Designing a minibinder against an acyl carrier protein

Carboxylates are comfortable in water, and a binder that covers them must offer something in exchange. That is the problem posed by this mostly helical site on an acyl carrier protein from Streptomyces lavendulae, where aspartates and glutamates mingle with small polar and hydrophobic residues.

Target sequence: MTTEDFGEDIESIRRWVADKLIEIISELLRRDVRDVNPKTGLECELELDSIHRVELSTRISRICGISAEVEEMDDAETFGQLTEIIAQAVSTASKKRDGIRNA

Starting binder, 77 residues: SEEEEEEAEKARRAKRRVRRIWRRAYRRAIGNEPAREALREFIRKMEPYLDDPDYLEENEAEIEESADRAVEEALRQ

The predicted pose of the binder on its target:
Amino acid sequence: MTTEDFGEDIESIRRWVADKLIEIISELLRRDVRDVNPKTGLECELELDSIHRVELSTRISRICGISAEVEEMDDAETFGQLTEIIAQAVSTASKKRDGIRNA
Amino acid sequence: SEEEEEEAEKARRAKRRVRRIWRRAYRRAIGNEPAREALREFIRKMEPYLDDPDYLEENEAEIEESADRAVEEALRQ
């Protein structure tokens, strides 16, 4: 899969991000995480604590090549909210690399 | 109610600021597991206070200094 595919399709970016998040969360919780959907609560259902949240944000930022300055990740309450925040950050970073500008 | 919504938002805001402090300290400790473990231990001790936004807001600077000190002491090992 090429960079061009990700730069053009936010849906593909969302799926990639979701897969990576599930992998990381499974590692942090030391169990196979299943039945995760956009409405799944990060703290109330998956039971991620502050350490898990810090570790998750750190790892996903490195994997996706986005800035650690994406502080909105700390605001996310559901899996879908987190996925969307990260996917938008990936899309924005891709646009800057391509040199796309308004006026 | 409006009061309940504002209190919930205040609590989320305070928690968010503290987690941001910890994330930055955690990143500074990259590649140093003892330093990251020291920070994790500090975060565990702070968990009961995360539902007290007034405490978090009043003590933000001390929380930041303590997290940074925990990492720095471990890095010197």

The binder faces the site with its first two helices, and each trial applies one or more swaps to the running best. Every structure and every effect on binding here is a computer model's judgment of the interface, not a measurement.

Q: In trial 1, what does Arg23→His + Arg44→Val do?

A: The pair is predicted to weaken binding. Arg23, in the first helix, hydrogen-bonds to the target's Ala68 backbone and forms a salt bridge with its Asp74; histidine merely grazes them. In the second helix, Arg44 rests against target Ile51, which valine hardly reaches. Lost reach or lost charge could be responsible.

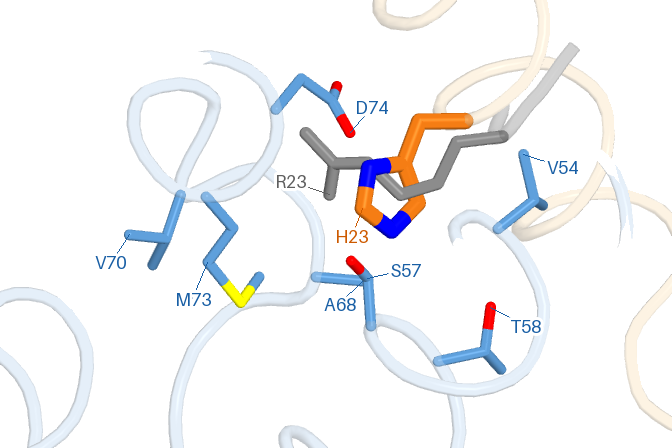
Arg23→His near target Val54, Ala68 and Asp74, with the old side chain gray, the new one orange and target residues blue. Dashes in these pictures mark polar contacts in a single prediction; the discussion ignores those that don't recur across predictions.

Q: How does trial 2, Arg20→Gln + Tyr26→Glu + Arg40→Met + Arg44→Leu, fare?

A: It is predicted to weaken binding greatly, and no reliable complex emerges. Originally, Arg20 pairs with target Glu71, while Tyr26 lies across target Val54, Glu55 and Thr58. From the second helix, Arg40 pairs with that same Glu55 and joins Arg44 against target Ile51. Removing positive charge while adding a carboxylate probably suits this acidic surface poorly.

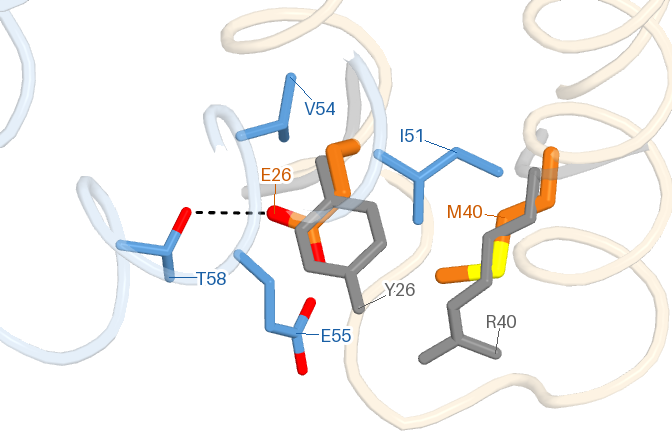
Tyr26→Glu and Arg40→Met with target Ile51, Val54, Glu55 and Thr58.

Q: What follows from Glu47→Asp in trial 3?

A: This swap is predicted to weaken binding. Glu47, in the second helix, hydrogen-bonds to target Ser50. The shorter aspartate loses that bond and sits near the like charge of target Asp49, which plausibly explains the cost in this setting.

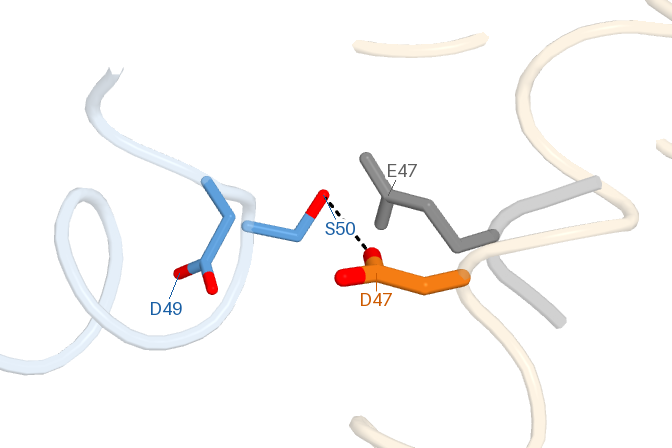
Glu47→Asp with target Asp49 and Ser50.

Q: Trial 4 makes the swap Leu50→Ile. What happens?

A: Binding is predicted to strengthen greatly, and this becomes the running best. Either side chain, set in the second helix, only brushes target Ser50, so the contacts do not explain the gain. Isoleucine's branching might subtly change how the binder's helices settle.

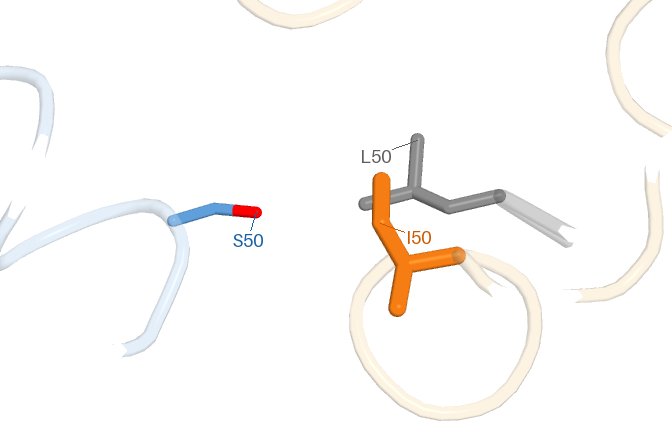
Leu50→Ile beside target Ser50.

Q: What is the effect of Arg19→Lys in trial 5?

A: It is predicted to weaken binding sharply. From the first helix, Arg19 forms a salt bridge with target Glu43 and a hydrogen bond with target Ser50, despite the nearby positive charge of target Arg53. Lysine gives up both bonds and leans on target Asp74. Charge alone evidently cannot replace the branched guanidinium group.

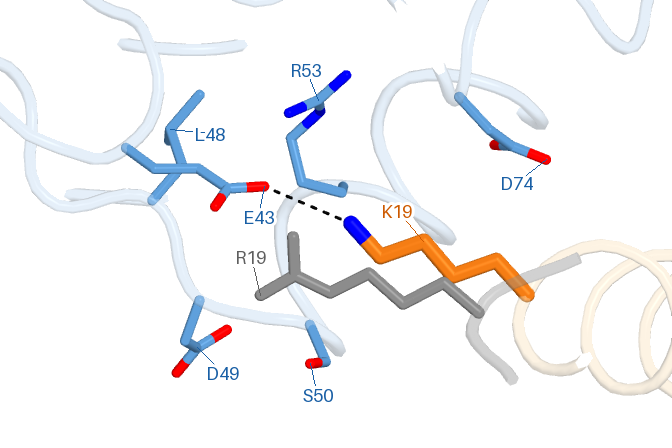
Arg19→Lys with target Glu43, Ser50, Arg53 and Asp74.

Q: Where does Arg20→Asn + Arg27→Lys lead in trial 6?

A: Together they are predicted to weaken binding. Along the first helix, Asn20 offers target Glu71 a hydrogen bond in place of a salt bridge. Lys27 loses arginine's pairing with target Glu69 and only skims target Ala68. The looser hold on this acidic loop region is a likely cause.

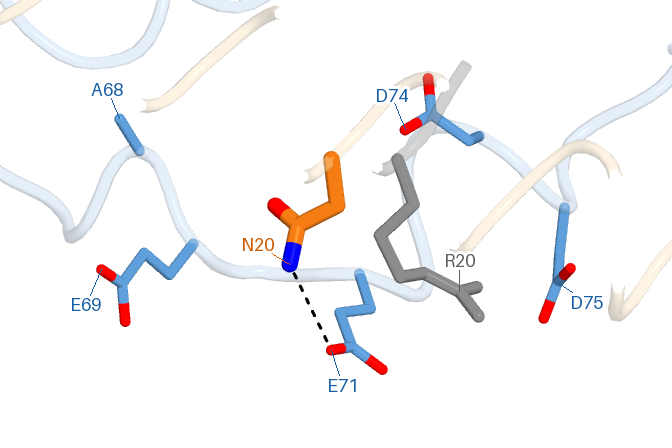
Arg20→Asn with target Glu69, Glu71 and Asp74.

Q: What comes of trial 7, Lys15→Val + Arg16→Lys + Arg24→Lys + Arg27→Tyr?

A: These first-helix swaps are predicted to weaken binding substantially. Val15 cannot keep the salt bridge to target Glu43, and Tyr27 trades the one to target Glu69 for contact with target Thr58. Lys16 still pairs with target Asp75, and position 24 stays out of contact. Binder Glu47 also loses its bonds to target Ser50, so the damage may be distributed.

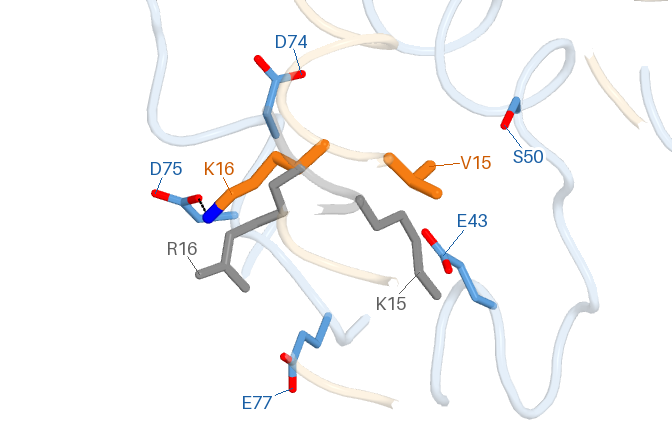
Arg16→Lys and Lys15→Val with target Glu43, Asp74 and Asp75.

Q: How does the design respond to Arg27→Glu + Ile43→Phe in trial 8?

A: Binding is predicted to weaken greatly. Reversing the charge at position 27 removes the salt bridge to target Glu69, leaving glancing contact with target Thr58 and Arg62. In the second helix, Phe43 keeps isoleucine's contact with target Ile51 but loses target Ser50. Charge and bulk may both contribute.

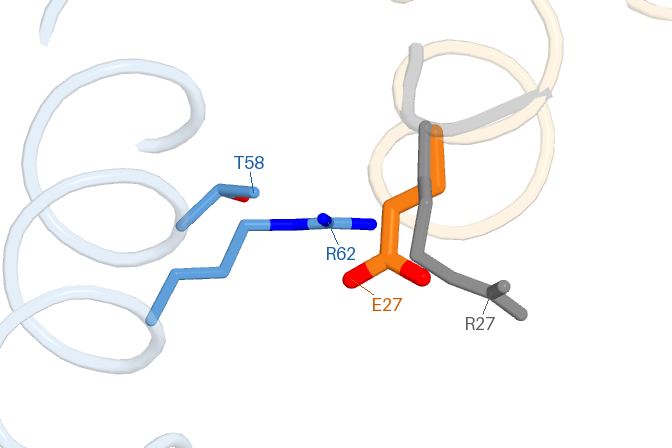
Arg27→Glu near target Thr58 and Arg62, with the old binder laid onto the new pose.

Q: Trial 9 combines Arg16→Lys + Arg40→Leu + Glu47→Asn + Ile50→Met. What is the result?

A: The set is predicted to weaken binding markedly. Lys16 moves its salt bridge from target Asp75 to Glu77. Leu40 still meets target Ile51 but cannot pair with target Glu55. Asn47 loses the hydrogen bonds to target Ser50, which Met50 touches as lightly as isoleucine does. The lost polar links are plausible causes.

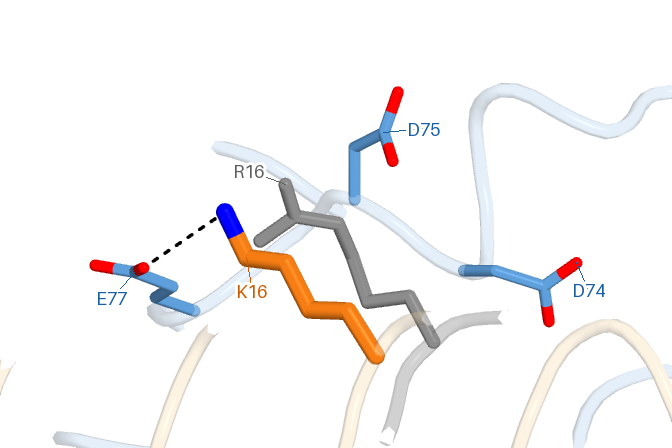
Arg16→Lys with target Asp74, Asp75 and Glu77.

Q: What does Arg16→Asn + Arg19→Met + Arg23→Tyr + Ile43→Lys do in trial 10?

A: It is predicted to weaken binding severely, leaving the binder's placement uncertain. The swaps remove the first-helix arginines that pair with target Asp75, Glu43 and Asp74, and put a charge where isoleucine meets target Ile51. No single swap can be blamed.

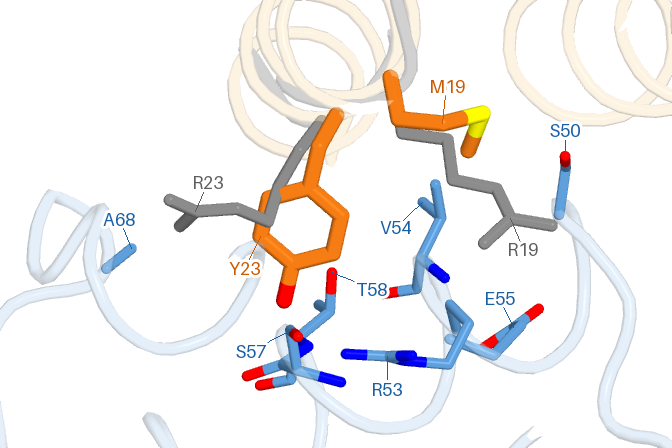
Arg23→Tyr and Arg19→Met near target Ser50, Val54 and Ala68, with the variant laid onto the earlier design's pose.

Q: How does Arg19→Leu turn out in trial 11?

A: The swap is predicted to weaken binding. Leucine lies against target Ser50 and Asp74 but cannot make arginine's salt bridge to target Glu43 or its hydrogen bond. It costs less than lysine does, suggesting that nonpolar contact offers partial compensation here.

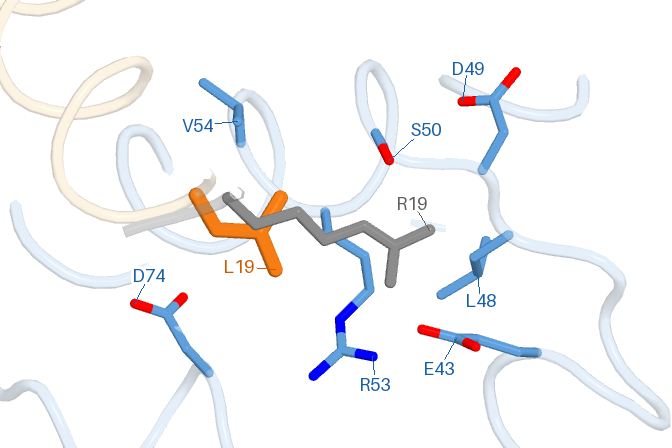
Arg19→Leu with target Glu43, Ser50 and Asp74.

Q: What happens with Arg16→Lys + Glu47→Ile in trial 12?

A: This pairing is predicted to weaken binding greatly. Lys16 stays against target Asp74 and Asp75, but without a salt bridge. Ile47 has no polar group to hydrogen-bond with target Ser50 and scarcely meets it. Each helix thus loses a polar anchor, and either loss may matter.

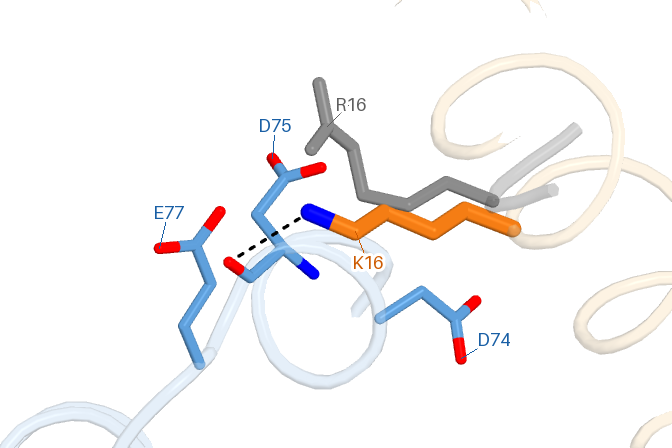
Arg16→Lys with target Asp74, Asp75 and Glu77.

Q: In trial 13, what is the outcome of Arg27→Leu + Ile50→Leu?

A: Binding is predicted to weaken steeply. Leu27 retains contact with target Ala68 but cannot pair with target Glu69. Leu50 still just brushes target Ser50, yet it reverses trial 4 and could account for much of the drop by itself.

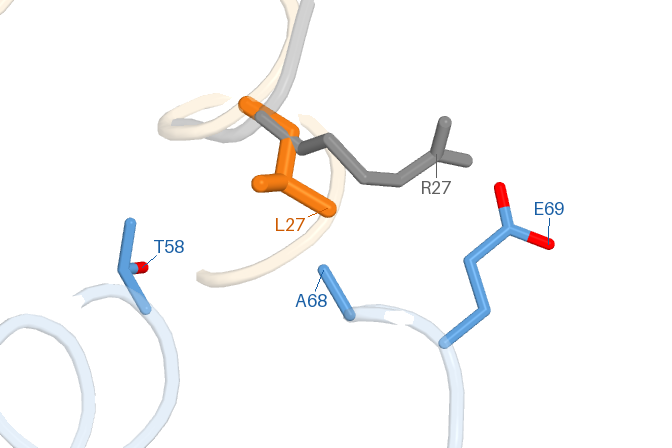
Arg27→Leu with target Thr58, Ala68 and Glu69.

Q: What does trial 14 show for Lys15→Phe + Arg23→Asn + Arg27→Phe + Ile50→Val?

A: The combination is predicted to weaken binding considerably. Phe15 forfeits the salt bridge to target Glu43, and Asn23 holds target Asp74 by a hydrogen bond instead of a charge pair. Phe27 leaves target Glu69 for Ser57, Thr58 and Ser61, while Val50 falls out of contact. The new aromatic contact apparently cannot repay these losses.

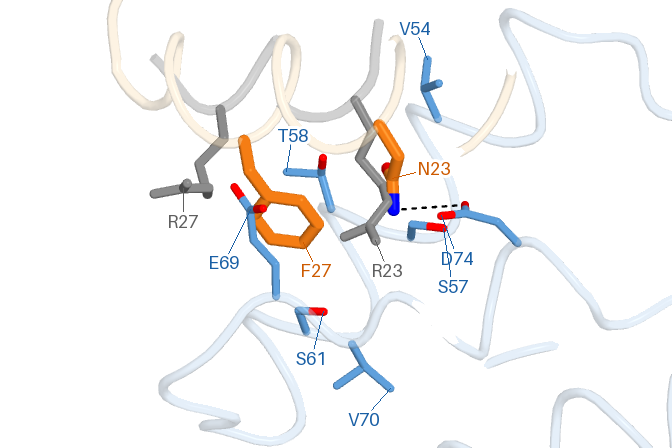
Arg23→Asn and Arg27→Phe with target Ser57, Thr58, Ser61, Glu69 and Asp74.

Q: What follows from Lys15→Arg + Arg19→Met in trial 15?

A: The pair is predicted to strengthen binding and becomes the running best. Arg15 keeps the salt bridge to target Glu43 and adds a hydrogen bond to the target's Asp74 backbone, though it lies near target Arg53. One helical turn along, Met19 gives up arginine's polar bonds and nestles against target Arg53, Val54 and Asp74. The two may divide the polar and nonpolar work, but neither is tested alone.

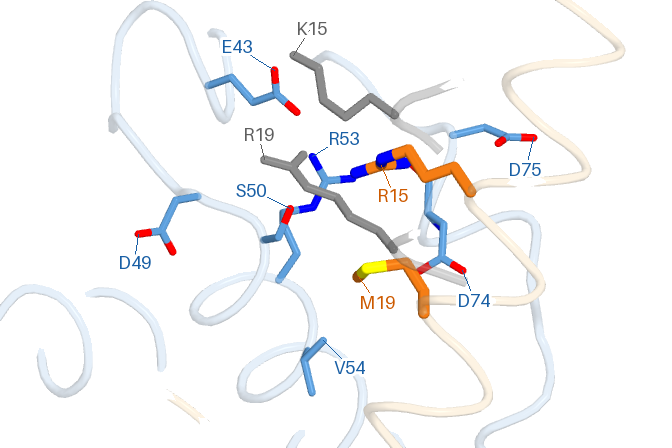
Arg19→Met and Lys15→Arg with target Glu43, Arg53, Val54 and Asp74.

Q: How does Lys45→Leu + Glu47→Asp fare in trial 16?

A: These second-helix swaps are predicted to weaken binding. Position 45 has no lasting target contact with either side chain. Asp47 keeps a hydrogen bond to target Ser50 but loses the one to its backbone, a possible cause that echoes trial 3.

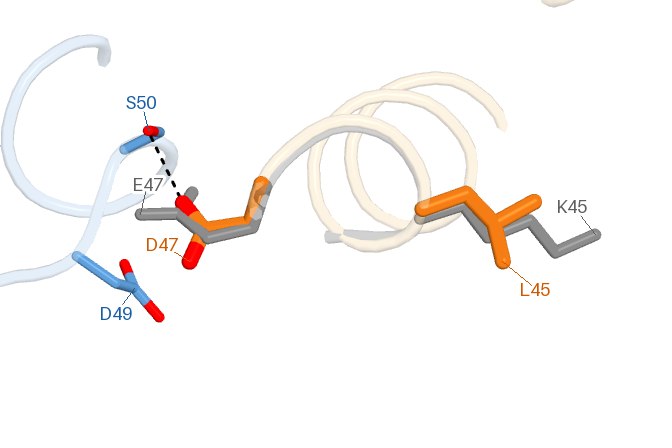
Glu47→Asp and Lys45→Leu, with target Asp49 and Ser50.

Q: Trial 17 brings Arg12→Glu + Met19→Leu + Ile30→Asn + Ile50→Tyr. What happens?

A: Binding is predicted to weaken drastically, with no dependable docking arrangement. Glu12 puts a negative charge where first-helix arginine meets target Asp75, and Leu19 replaces the flexible methionine beside target Val54. Ile30, in a loop, and Ile50 touch the target only lightly beforehand. Repulsion or poor fit could contribute, but both remain guesses.

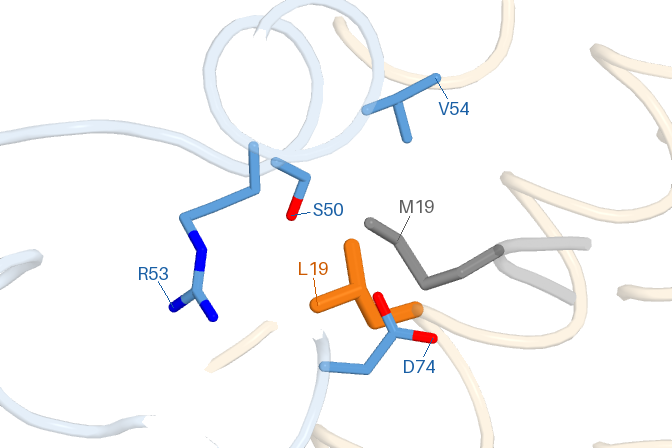
Met19→Leu with target Ser50, Arg53, Val54 and Asp74.

Q: What comes of Trp22→Phe + Ile30→Glu + Leu39→Ile + Glu47→Asp in trial 18?

A: The set is predicted to strengthen binding and becomes the running best. In the first helix, Phe22 only grazes target Val54, where tryptophan rests more fully. Neither Glu30 nor second-helix Ile39 holds a target contact. Unlike in trials 3 and 16, Asp47 bonds to both the side chain and backbone of target Ser50. Binder Tyr26 gains contact with target Ile51 and a hydrogen bond to target Glu55, although binder Arg15 loses its salt bridge. The interface may be reseating, and no swap earns sole credit.

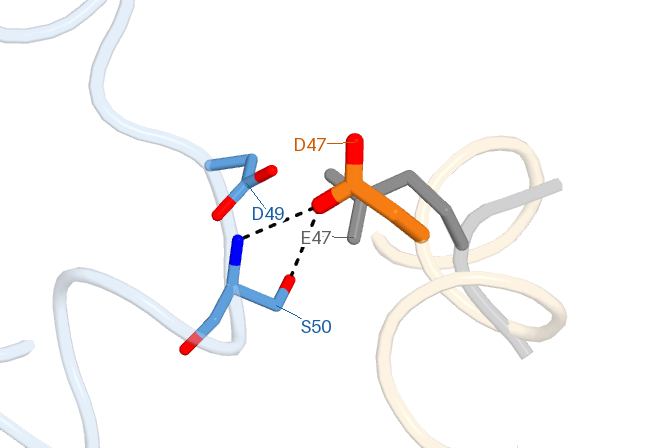
Glu47→Asp with target Asp49 and Ser50.

Q: What does Arg12→His + Arg16→Leu + Arg27→Gln + Ile50→Val do in trial 19?

A: It is predicted to weaken binding greatly. Leu16 and Gln27 surrender salt bridges to target Asp75 and Glu69, respectively. His12 and Val50 remain as peripheral as their predecessors, and binder Asp47 loses a hydrogen bond to target Ser50. Lost charge pairing is a reasonable suspect.

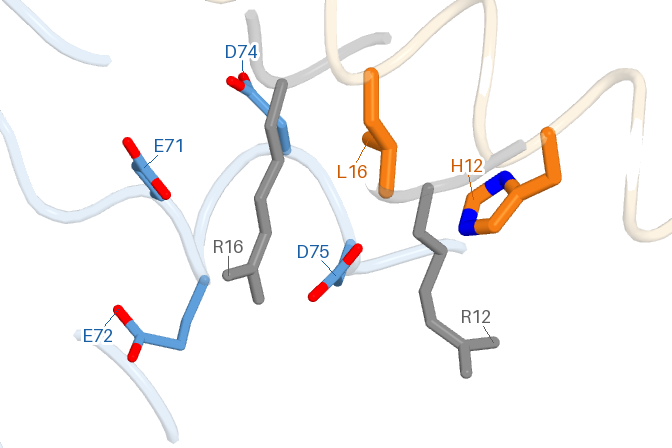
Arg16→Leu and Arg12→His with target Glu71, Asp74 and Asp75.

The overall best is the design from trial 18, carrying Lys15→Arg + Arg19→Met + Trp22→Phe + Ile30→Glu + Leu39→Ile + Glu47→Asp + Leu50→Ile. It is predicted to bind far more strongly than the start, with a confidently modelled interface.

Final sequence: SEEEEEEAEKARRARRRVMRIFRRAYRRAEGNEPAREAIREFIRKMDPYIDDPDYLEENEAEIEESADRAVEEALRQ

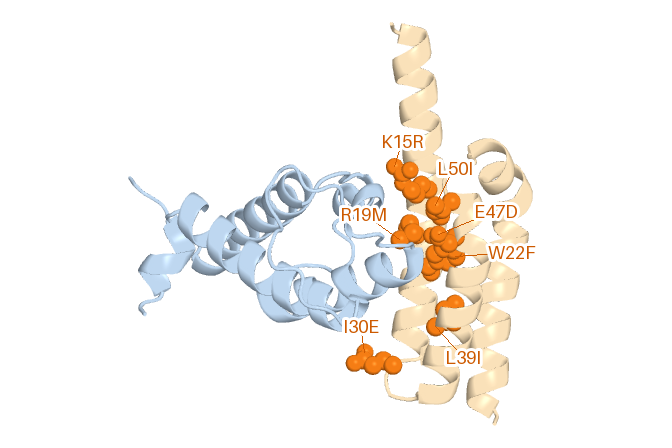
The final complex, with the target pale blue, the binder pale orange and side chains that differ from the start as orange spheres.

The predictions favor a row of arginines on the binder's first helix. Arg16 pairs with target Asp75, Arg20 with target Glu71, Arg27 with target Glu69, and Arg23 with target Glu69, Glu71 and Asp74. Beside them, binder Tyr26 covers target Ile51, Val54 and Thr58 while hydrogen-bonding to target Glu55. On the second helix, Arg40 also pairs with that glutamate and joins Ile43 and Arg44 around target Ile51. Support for these residues comes from contacts and grouped swaps, so their individual worth is uncertain.

At binder position 47, the predictions favor a carboxylate that can hydrogen-bond to target Ser50, with the better length depending on its surroundings. They prefer isoleucine at position 50, despite its faint contact, and methionine at 19 when accompanied by arginine at 15. They disfavor lysine or leucine as a lone replacement for Arg19, and combinations that strip or reverse the positive charges facing the target's acidic side chains.